Side-chain replacements in a nanobody designed against a DUF695 protein

The target is a DUF695 domain-containing protein from Phyllobacterium.

Target sequence: MSMEYWVHLNEISDDIIPDMISELNKFEMTCEIYPGFSFSKHSGFLPFKFRLSNPKLDILKNKDLVSGFELYVEDFEPEDADWFSPEDLARLSEFKKTVSIRFAASDSFQLRFADLTSAVIAKLTGGPRSFDEDVDYDTSTIADKSWEDLKHWENSIADDDWRYYEFQGWH

Starting nanobody, numbered sequentially along the chain: QLQLVESGGGLVQAGGSMRLSCAASGTIDGLFVGWHRQAPGKQRELVAKILANLAIRDDSVKGRFTISRDNTKNTVYLQMNSLKVEDTAVYYCAAWKFSDEEARYWGQGTQVTVSS

Predicted structure:
Amino acid sequence: MSMEYWVHLNEISDDIIPDMISELNKFEMTCEIYPGFSFSKHSGFLPFKFRLSNPKLDILKNKDLVSGFELYVEDFEPEDADWFSPEDLARLSEFKKTVSIRFAASDSFQLRFADLTSAVIAKLTGGPRSFDEDVDYDTSTIADKSWEDLKHWENSIADDDWRYYEFQGWH
Amino acid sequence: QLQLVESGGGLVQAGGSMRLSCAASGTIDGLFVGWHRQAPGKQRELVAKILANLAIRDDSVKGRFTISRDNTKNTVYLQMNSLKVEDTAVYYCAAWKFSDEEARYWGQGTQVTVSS
């Protein structure tokens, strides 16, 4: 089973990037996206540098951290997406592309970035967000709902189970 | 040690519905909780899992099964609709950490039998 969000849309512009970061910074962090990022050129892992505003653990205080996800912008082929209901597939077929956001368990913050970034892109573009067979068309509310669930989940991680990486530069 | 107790299994006609429950002895908030099934002579297979509100289902049950959780009751549910004879199996509740590749805690299982 893959852990991957899709945002369904017809086009995406780098012009949304400043608003995307502004929206992400509403979620108890200050973050920066990889400076070389462009939706039209990017393929593979997309890192974010971030600092938590009020971390649960003292060891996370005042640290520049790094996390992220894999991002791809791909053509949407409805004939290859038969796990959607016929109703959803009919609606989603109006969109020519997906922004695919794939995450892993390599650190404790990949879910935060994958969930919130896909939700914010959906909010800013109006593109529906899907995960597995489930589709959310109410794009203005996804990020706030996701954040409530993410706060609860992150607070439930045992203190000794946190996995994080300190930012060492963009290369 | 976290304990998981399944309930809700039994006999149902093909096309029917059934709801399984998995009650945990402690918090499941930081865990994936999921359902596996094992048909006679087959390997145990993951059917669905949930972390926070993130639900993931096997292709064989998409559109028919829904997984949900109630964190205030430490309980996970599997709603099974449009049941087929091939859904006949012992259903096991399991739990694991986000970073685990395999389940860490297992229930005893509940039998689901779908008759034609």

All structures and binding outcomes here are computer predictions, not measurements.

The predicted binding call for F98W against the target is no change from the parent, the best design so far. In the nanobody's CDR3, F98 rests against target A105 and W153. Tryptophan keeps these partners, reaches target F103 and L111, and hydrogen bonds to the backbone of target D107, while binder K62 stops packing against target D132. This largely hydrophobic site appears to accept a bigger ring without rewarding it, and F98 is retained.

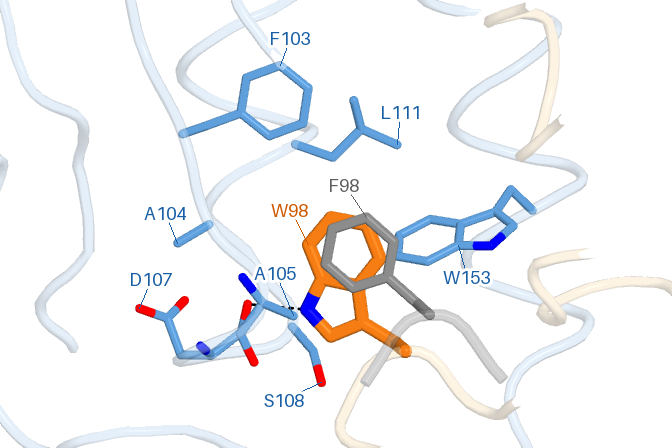
F98W near target F103, A105, D107, L111 and W153, with the old side chain in gray, the new one in orange and target residues in blue. Each close-up shows one of several predicted models, with close polar atoms joined by dashes; some don't hold up in repeat predictions, and the text doesn't count them.

For the F98P variant, the predicted result is a loss of binding relative to the parent. The variant cannot be placed reliably on the target, so its contacts are unknown. Proline removes the ring that covers target A105 and W153 and also restricts the loop backbone, and either effect could be responsible. The parent stands.

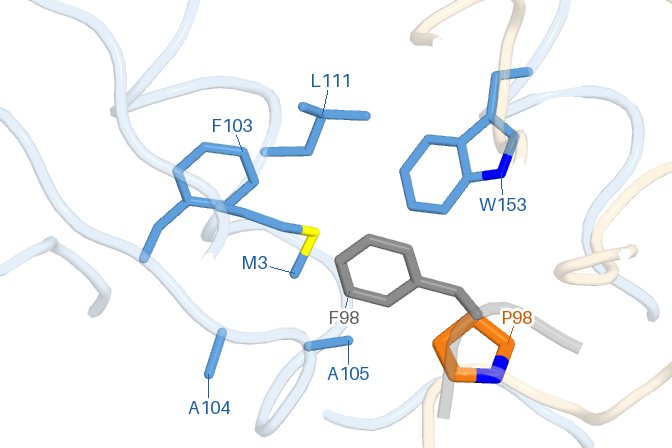
F98P with target F103, A105, L111 and W153.

The G30L variant seems, by prediction, to bind the target less strongly than the parent. The backbone of G30, in CDR1, hydrogen bonds to S156 on a target helix, whereas the leucine variant has no dependable bound structure. A bulky, branched side chain may not fit where the loop comes so close to the helix. Glycine stays.

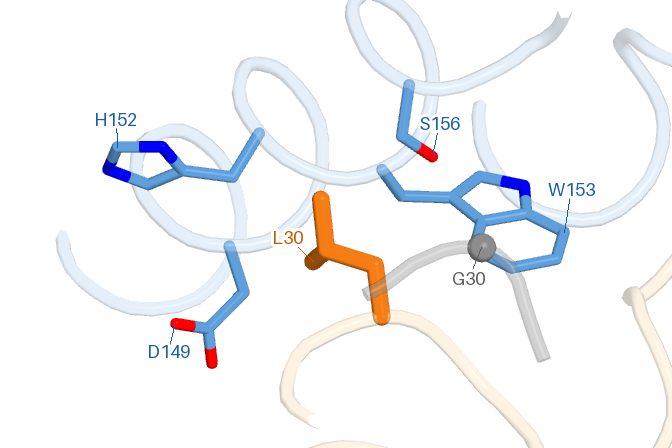
G30L beside target D149, H152, W153 and S156.

Model output for A52V with S99K is impaired binding to the target. In the parent, A52 of CDR2 lies against target W153, and S99 of CDR3 only grazes target R163. The variant yields no trustworthy complex. Repulsion between the new lysine and that arginine is plausible, but the effects of the two replacements cannot be separated, and neither is kept.

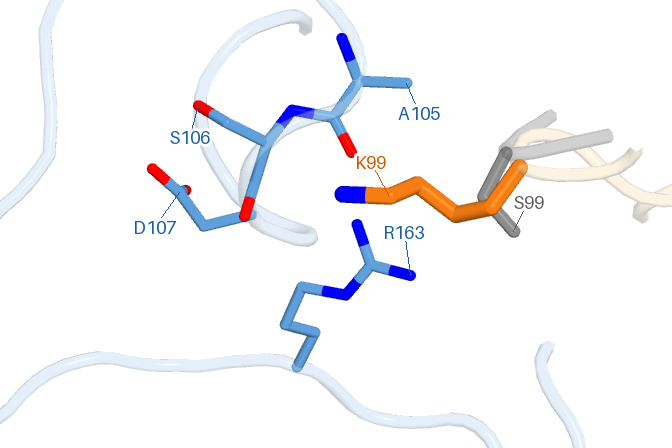
S99K, overlaid on the parent's pose, with target A105, S106, D107 and R163.

For D58N, the computed binding call is no change. This CDR2 residue makes only marginal contact with target M1, whether it is aspartate or asparagine, so its charge probably matters little. Binder L54 picks up a contact with target L111 to no evident benefit, and the parent is retained.

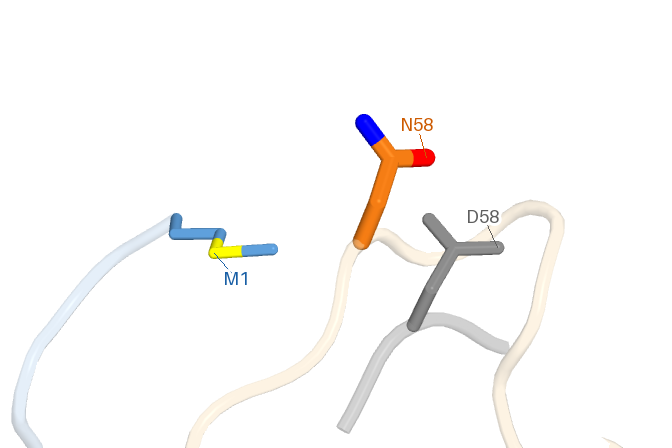
D58N next to target M1.

When binding is modelled for the L51N variant, the result is a loss relative to the parent. L51, in CDR2, sits against the hydrophobic side chains of target L111 and W153. With asparagine, the bound arrangement is uncertain. A polar amide is probably a poor partner for this nonpolar patch, since it would shed water with little compensation. Leucine remains.

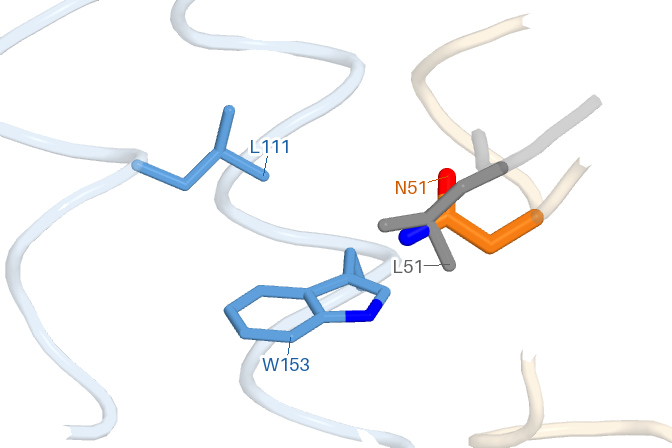
L51N with target L111 and W153.

The R57N variant is expected to bind the target less strongly than the parent. R57, in CDR2, forms salt bridges with the acidic run of target D132, E133 and D134, while also packing against E133 and making a backbone hydrogen bond to D132. No reliable placement emerges for the variant. Asparagine is short and neutral, so the loss of charge pairing is the likely cause, and R57 is kept.

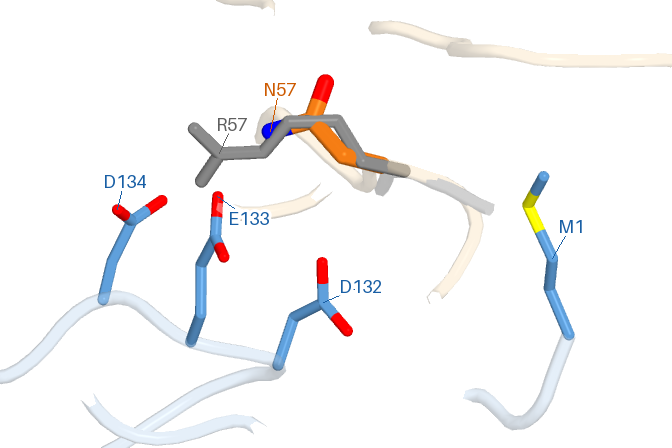
R57N, overlaid on the parent's pose, with target D132, E133 and D134.

The model's output for I56V is essentially unaltered binding. I56, in CDR2, touches target M1, M3 and F131. The shorter valine keeps M1 and F131 but no longer reaches M3. Binder K49 also loses its packing with target M1, as does binder K62 with target D132. The remaining hydrophobic contact apparently suffices, but with no advantage the replacement is not carried forward.

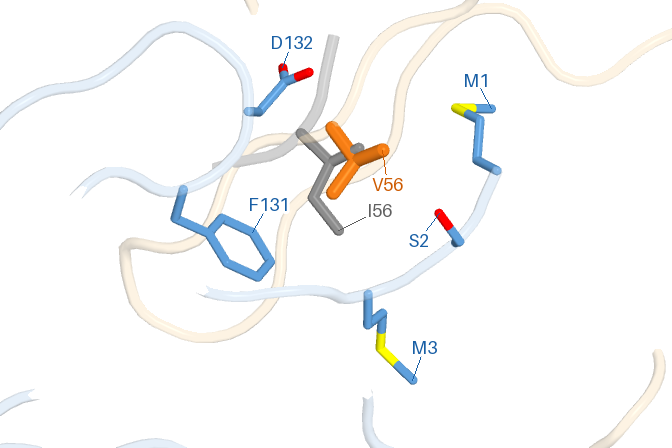
I56V among target M1, M3, F131 and D132.

The predicted call for D29W together with L51F is no change in binding. D29, in CDR1, hydrogen bonds to and lies against target H152. Tryptophan does the same and extends to target W153 and S156, while F51 meets target L111 and W153 just as leucine does. Elsewhere, binder R57 loses its salt bridge to target D132, and binder K62 no longer packs against target W83 or D132. Gains along the helix may offset these losses, although the separate effect of each replacement is unknown. The parent is unchanged.

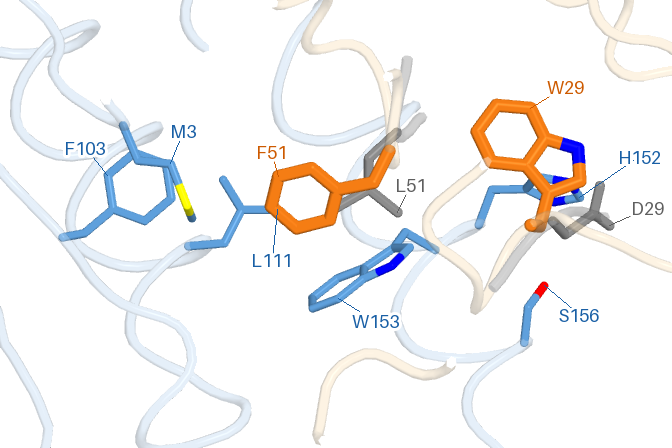
D29W and L51F with target L111, H152, W153 and S156.

Modelled binding for the S99L variant shows a large gain over the parent. Where serine scarcely reaches target R163, leucine packs against both R163 and target D107, although binder K62 gives up its packing with target D132. Charged residues have nonpolar carbon segments, and leucine probably covers these while filling space that serine leaves empty. The S99L variant becomes the parent.

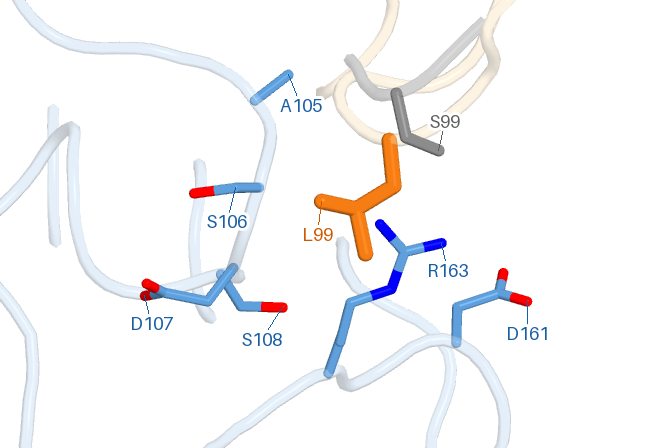
S99L near target A105, D107, D161 and R163.

The L99F variant appears in the prediction to bind less strongly than this new parent. Phenylalanine retains target D107 and R163 and spreads onto target A105, S106 and S108. Binder N53 gains packing with target D149, while binder I56 loses target M3. The broader contact does not itself explain the loss, though a rigid ring may shift how the nanobody sits. L99 is kept.

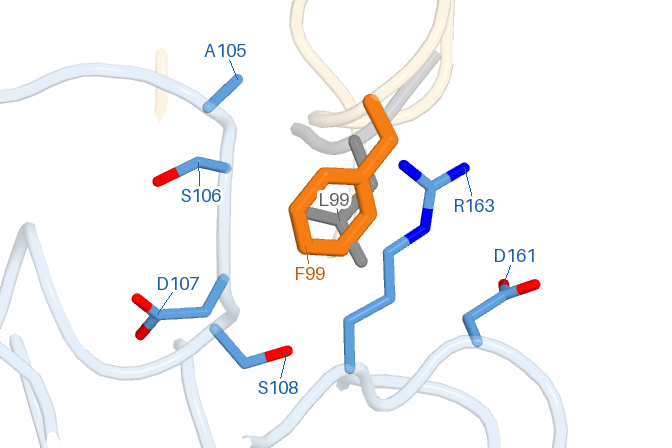
L99F with target A105, S106, D107, S108 and R163.

For L99W, the model indicates impaired binding to the target. Tryptophan keeps target R163 but exchanges target D107 for S108 and D161, and neighboring binder F98 gains a contact with target M3. The indole may be too large for the spot that leucine occupies. The replacement is set aside.

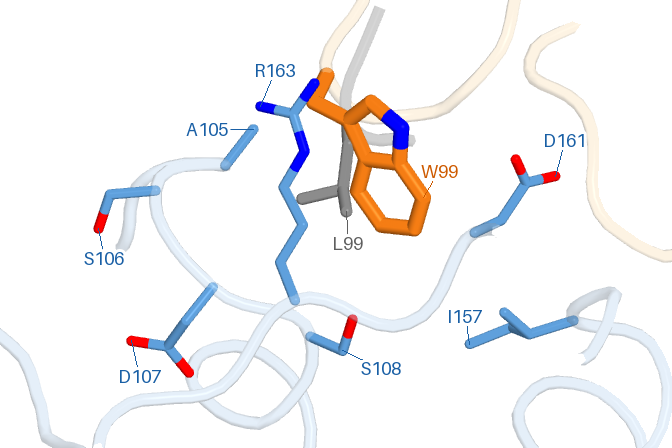
L99W with target D107, S108, D161 and R163.

The computed binding call for L99Y is a loss. Tyrosine lies against target D161 and R163 and lacks leucine's contact with target D107, while binder N53 adds packing with target D149. All three aromatic residues thus fall short of leucine, which suggests that shape matters more here than the amount of surface touched. The parent keeps L99.

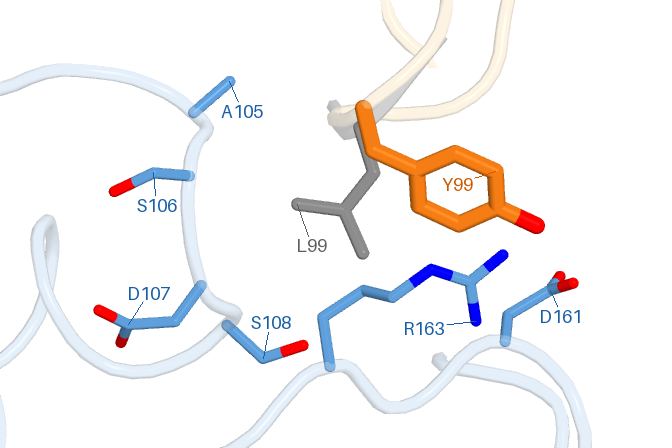
L99Y beside target D107, D161 and R163.

For the A52I variant, the predicted result is a large gain in binding over the parent. Although A52 touches target W153 in the starting design, it has no consistent partner in the current parent. Isoleucine reaches both D149 and W153, a turn apart on the target helix, and probably closes a gap with nonpolar surface. This hints that lysine was the liability in the earlier pairing of A52V with S99K, but valine is never tested alone. A52I joins S99L in the parent.

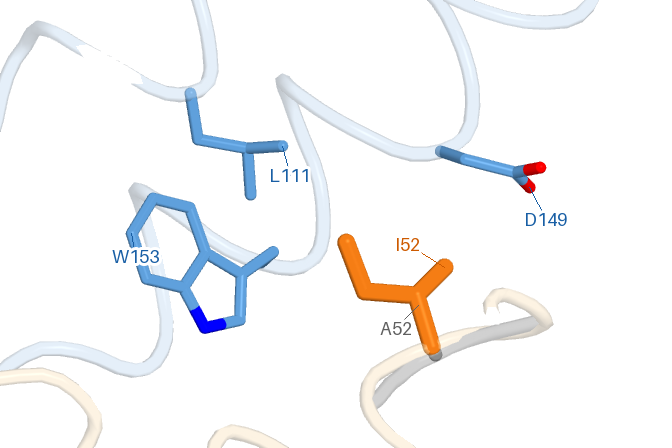
A52I with target L111, D149 and W153.

The variant carrying R57Y and F98Y is expected to bind far less strongly than the parent. Y57 preserves the backbone hydrogen bond to target D132 and the packing against target E133, but loses arginine's salt bridges to the acidic run. Y98 stays on target A105 and W153 and hydrogen bonds to the backbone of target A104, but gives up the contact that F98 makes with target F103 in this parent. Binder K62 also loses its packing with target E133. Removal of the positive charge is a likely contributor, in line with R57N, though the added hydroxyl at position 98 may share the cost. Neither replacement is kept.

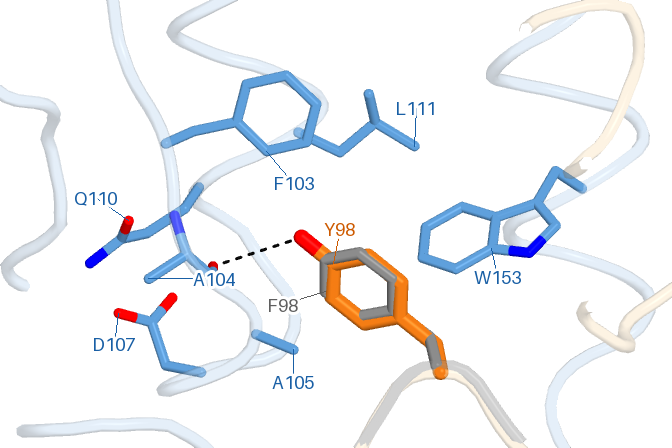
F98Y among target F103, A104, A105 and W153.

Model output for G30S with I56M is improved binding to the target. In this parent, G30 makes a backbone hydrogen bond to target W153. Serine keeps it, adds another to target S156, and nestles against target S156 and I157, suggesting room for a small side chain where leucine is disfavored. M56 touches target M1, M3 and F131, as isoleucine does. The visible change is at position 30, but flexible methionine could also fit its patch better, so neither replacement can be credited alone. Both are carried forward.

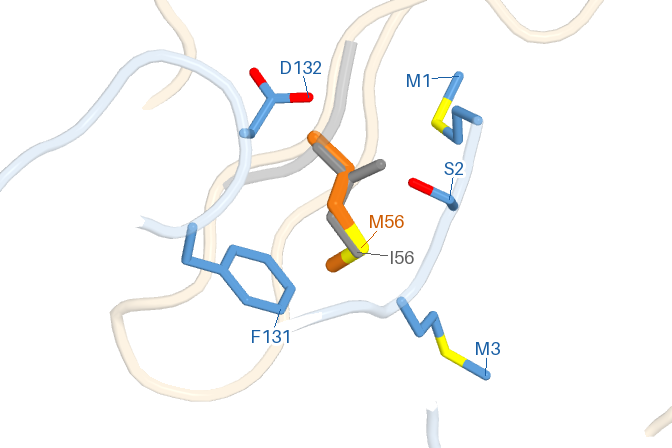
I56M with target M1, M3, F131 and D132.

The best design overall combines G30S, A52I, I56M and S99L. It is predicted to bind far better than the starting nanobody, and its interface is modelled with confidence.

Final sequence: QLQLVESGGGLVQAGGSMRLSCAASGTIDSLFVGWHRQAPGKQRELVAKILINLAMRDDSVKGRFTISRDNTKNTVYLQMNSLKVEDTAVYYCAAWKFLDEEARYWGQGTQVTVSS

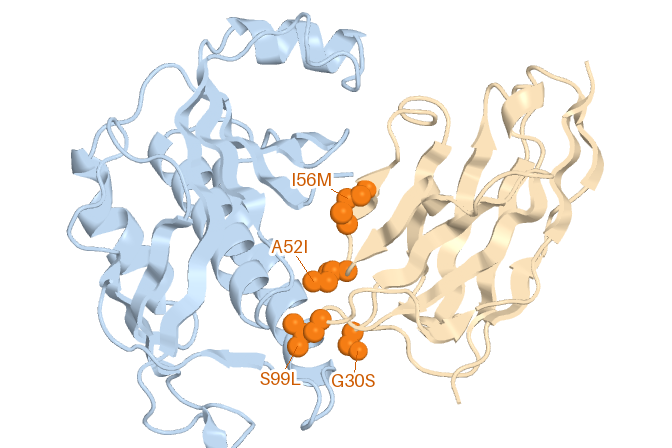
The whole final complex, with the target in pale blue, the nanobody in pale orange and side chains that differ from the start as orange spheres.

The predictions favor a binder that surrounds target W153 with hydrophobic side chains, here L51, I52 and F98, and places leucine at position 99 against target D107 and R163. They also favor arginine at binder position 57 facing target D132, E133 and D134, with framework K62 alongside. Binder position 56 suits a nonpolar side chain against target M1, M3 and F131, and position 30 a small one beside target S156, with methionine and serine together performing best. Extra bulk is tolerated without predicted benefit in F98W and in D29W paired with L51F. The choices to avoid are leucine at position 30, asparagine at 51, loss of the positive charge at 57, proline at 98, and serine or an aromatic ring in place of leucine at 99.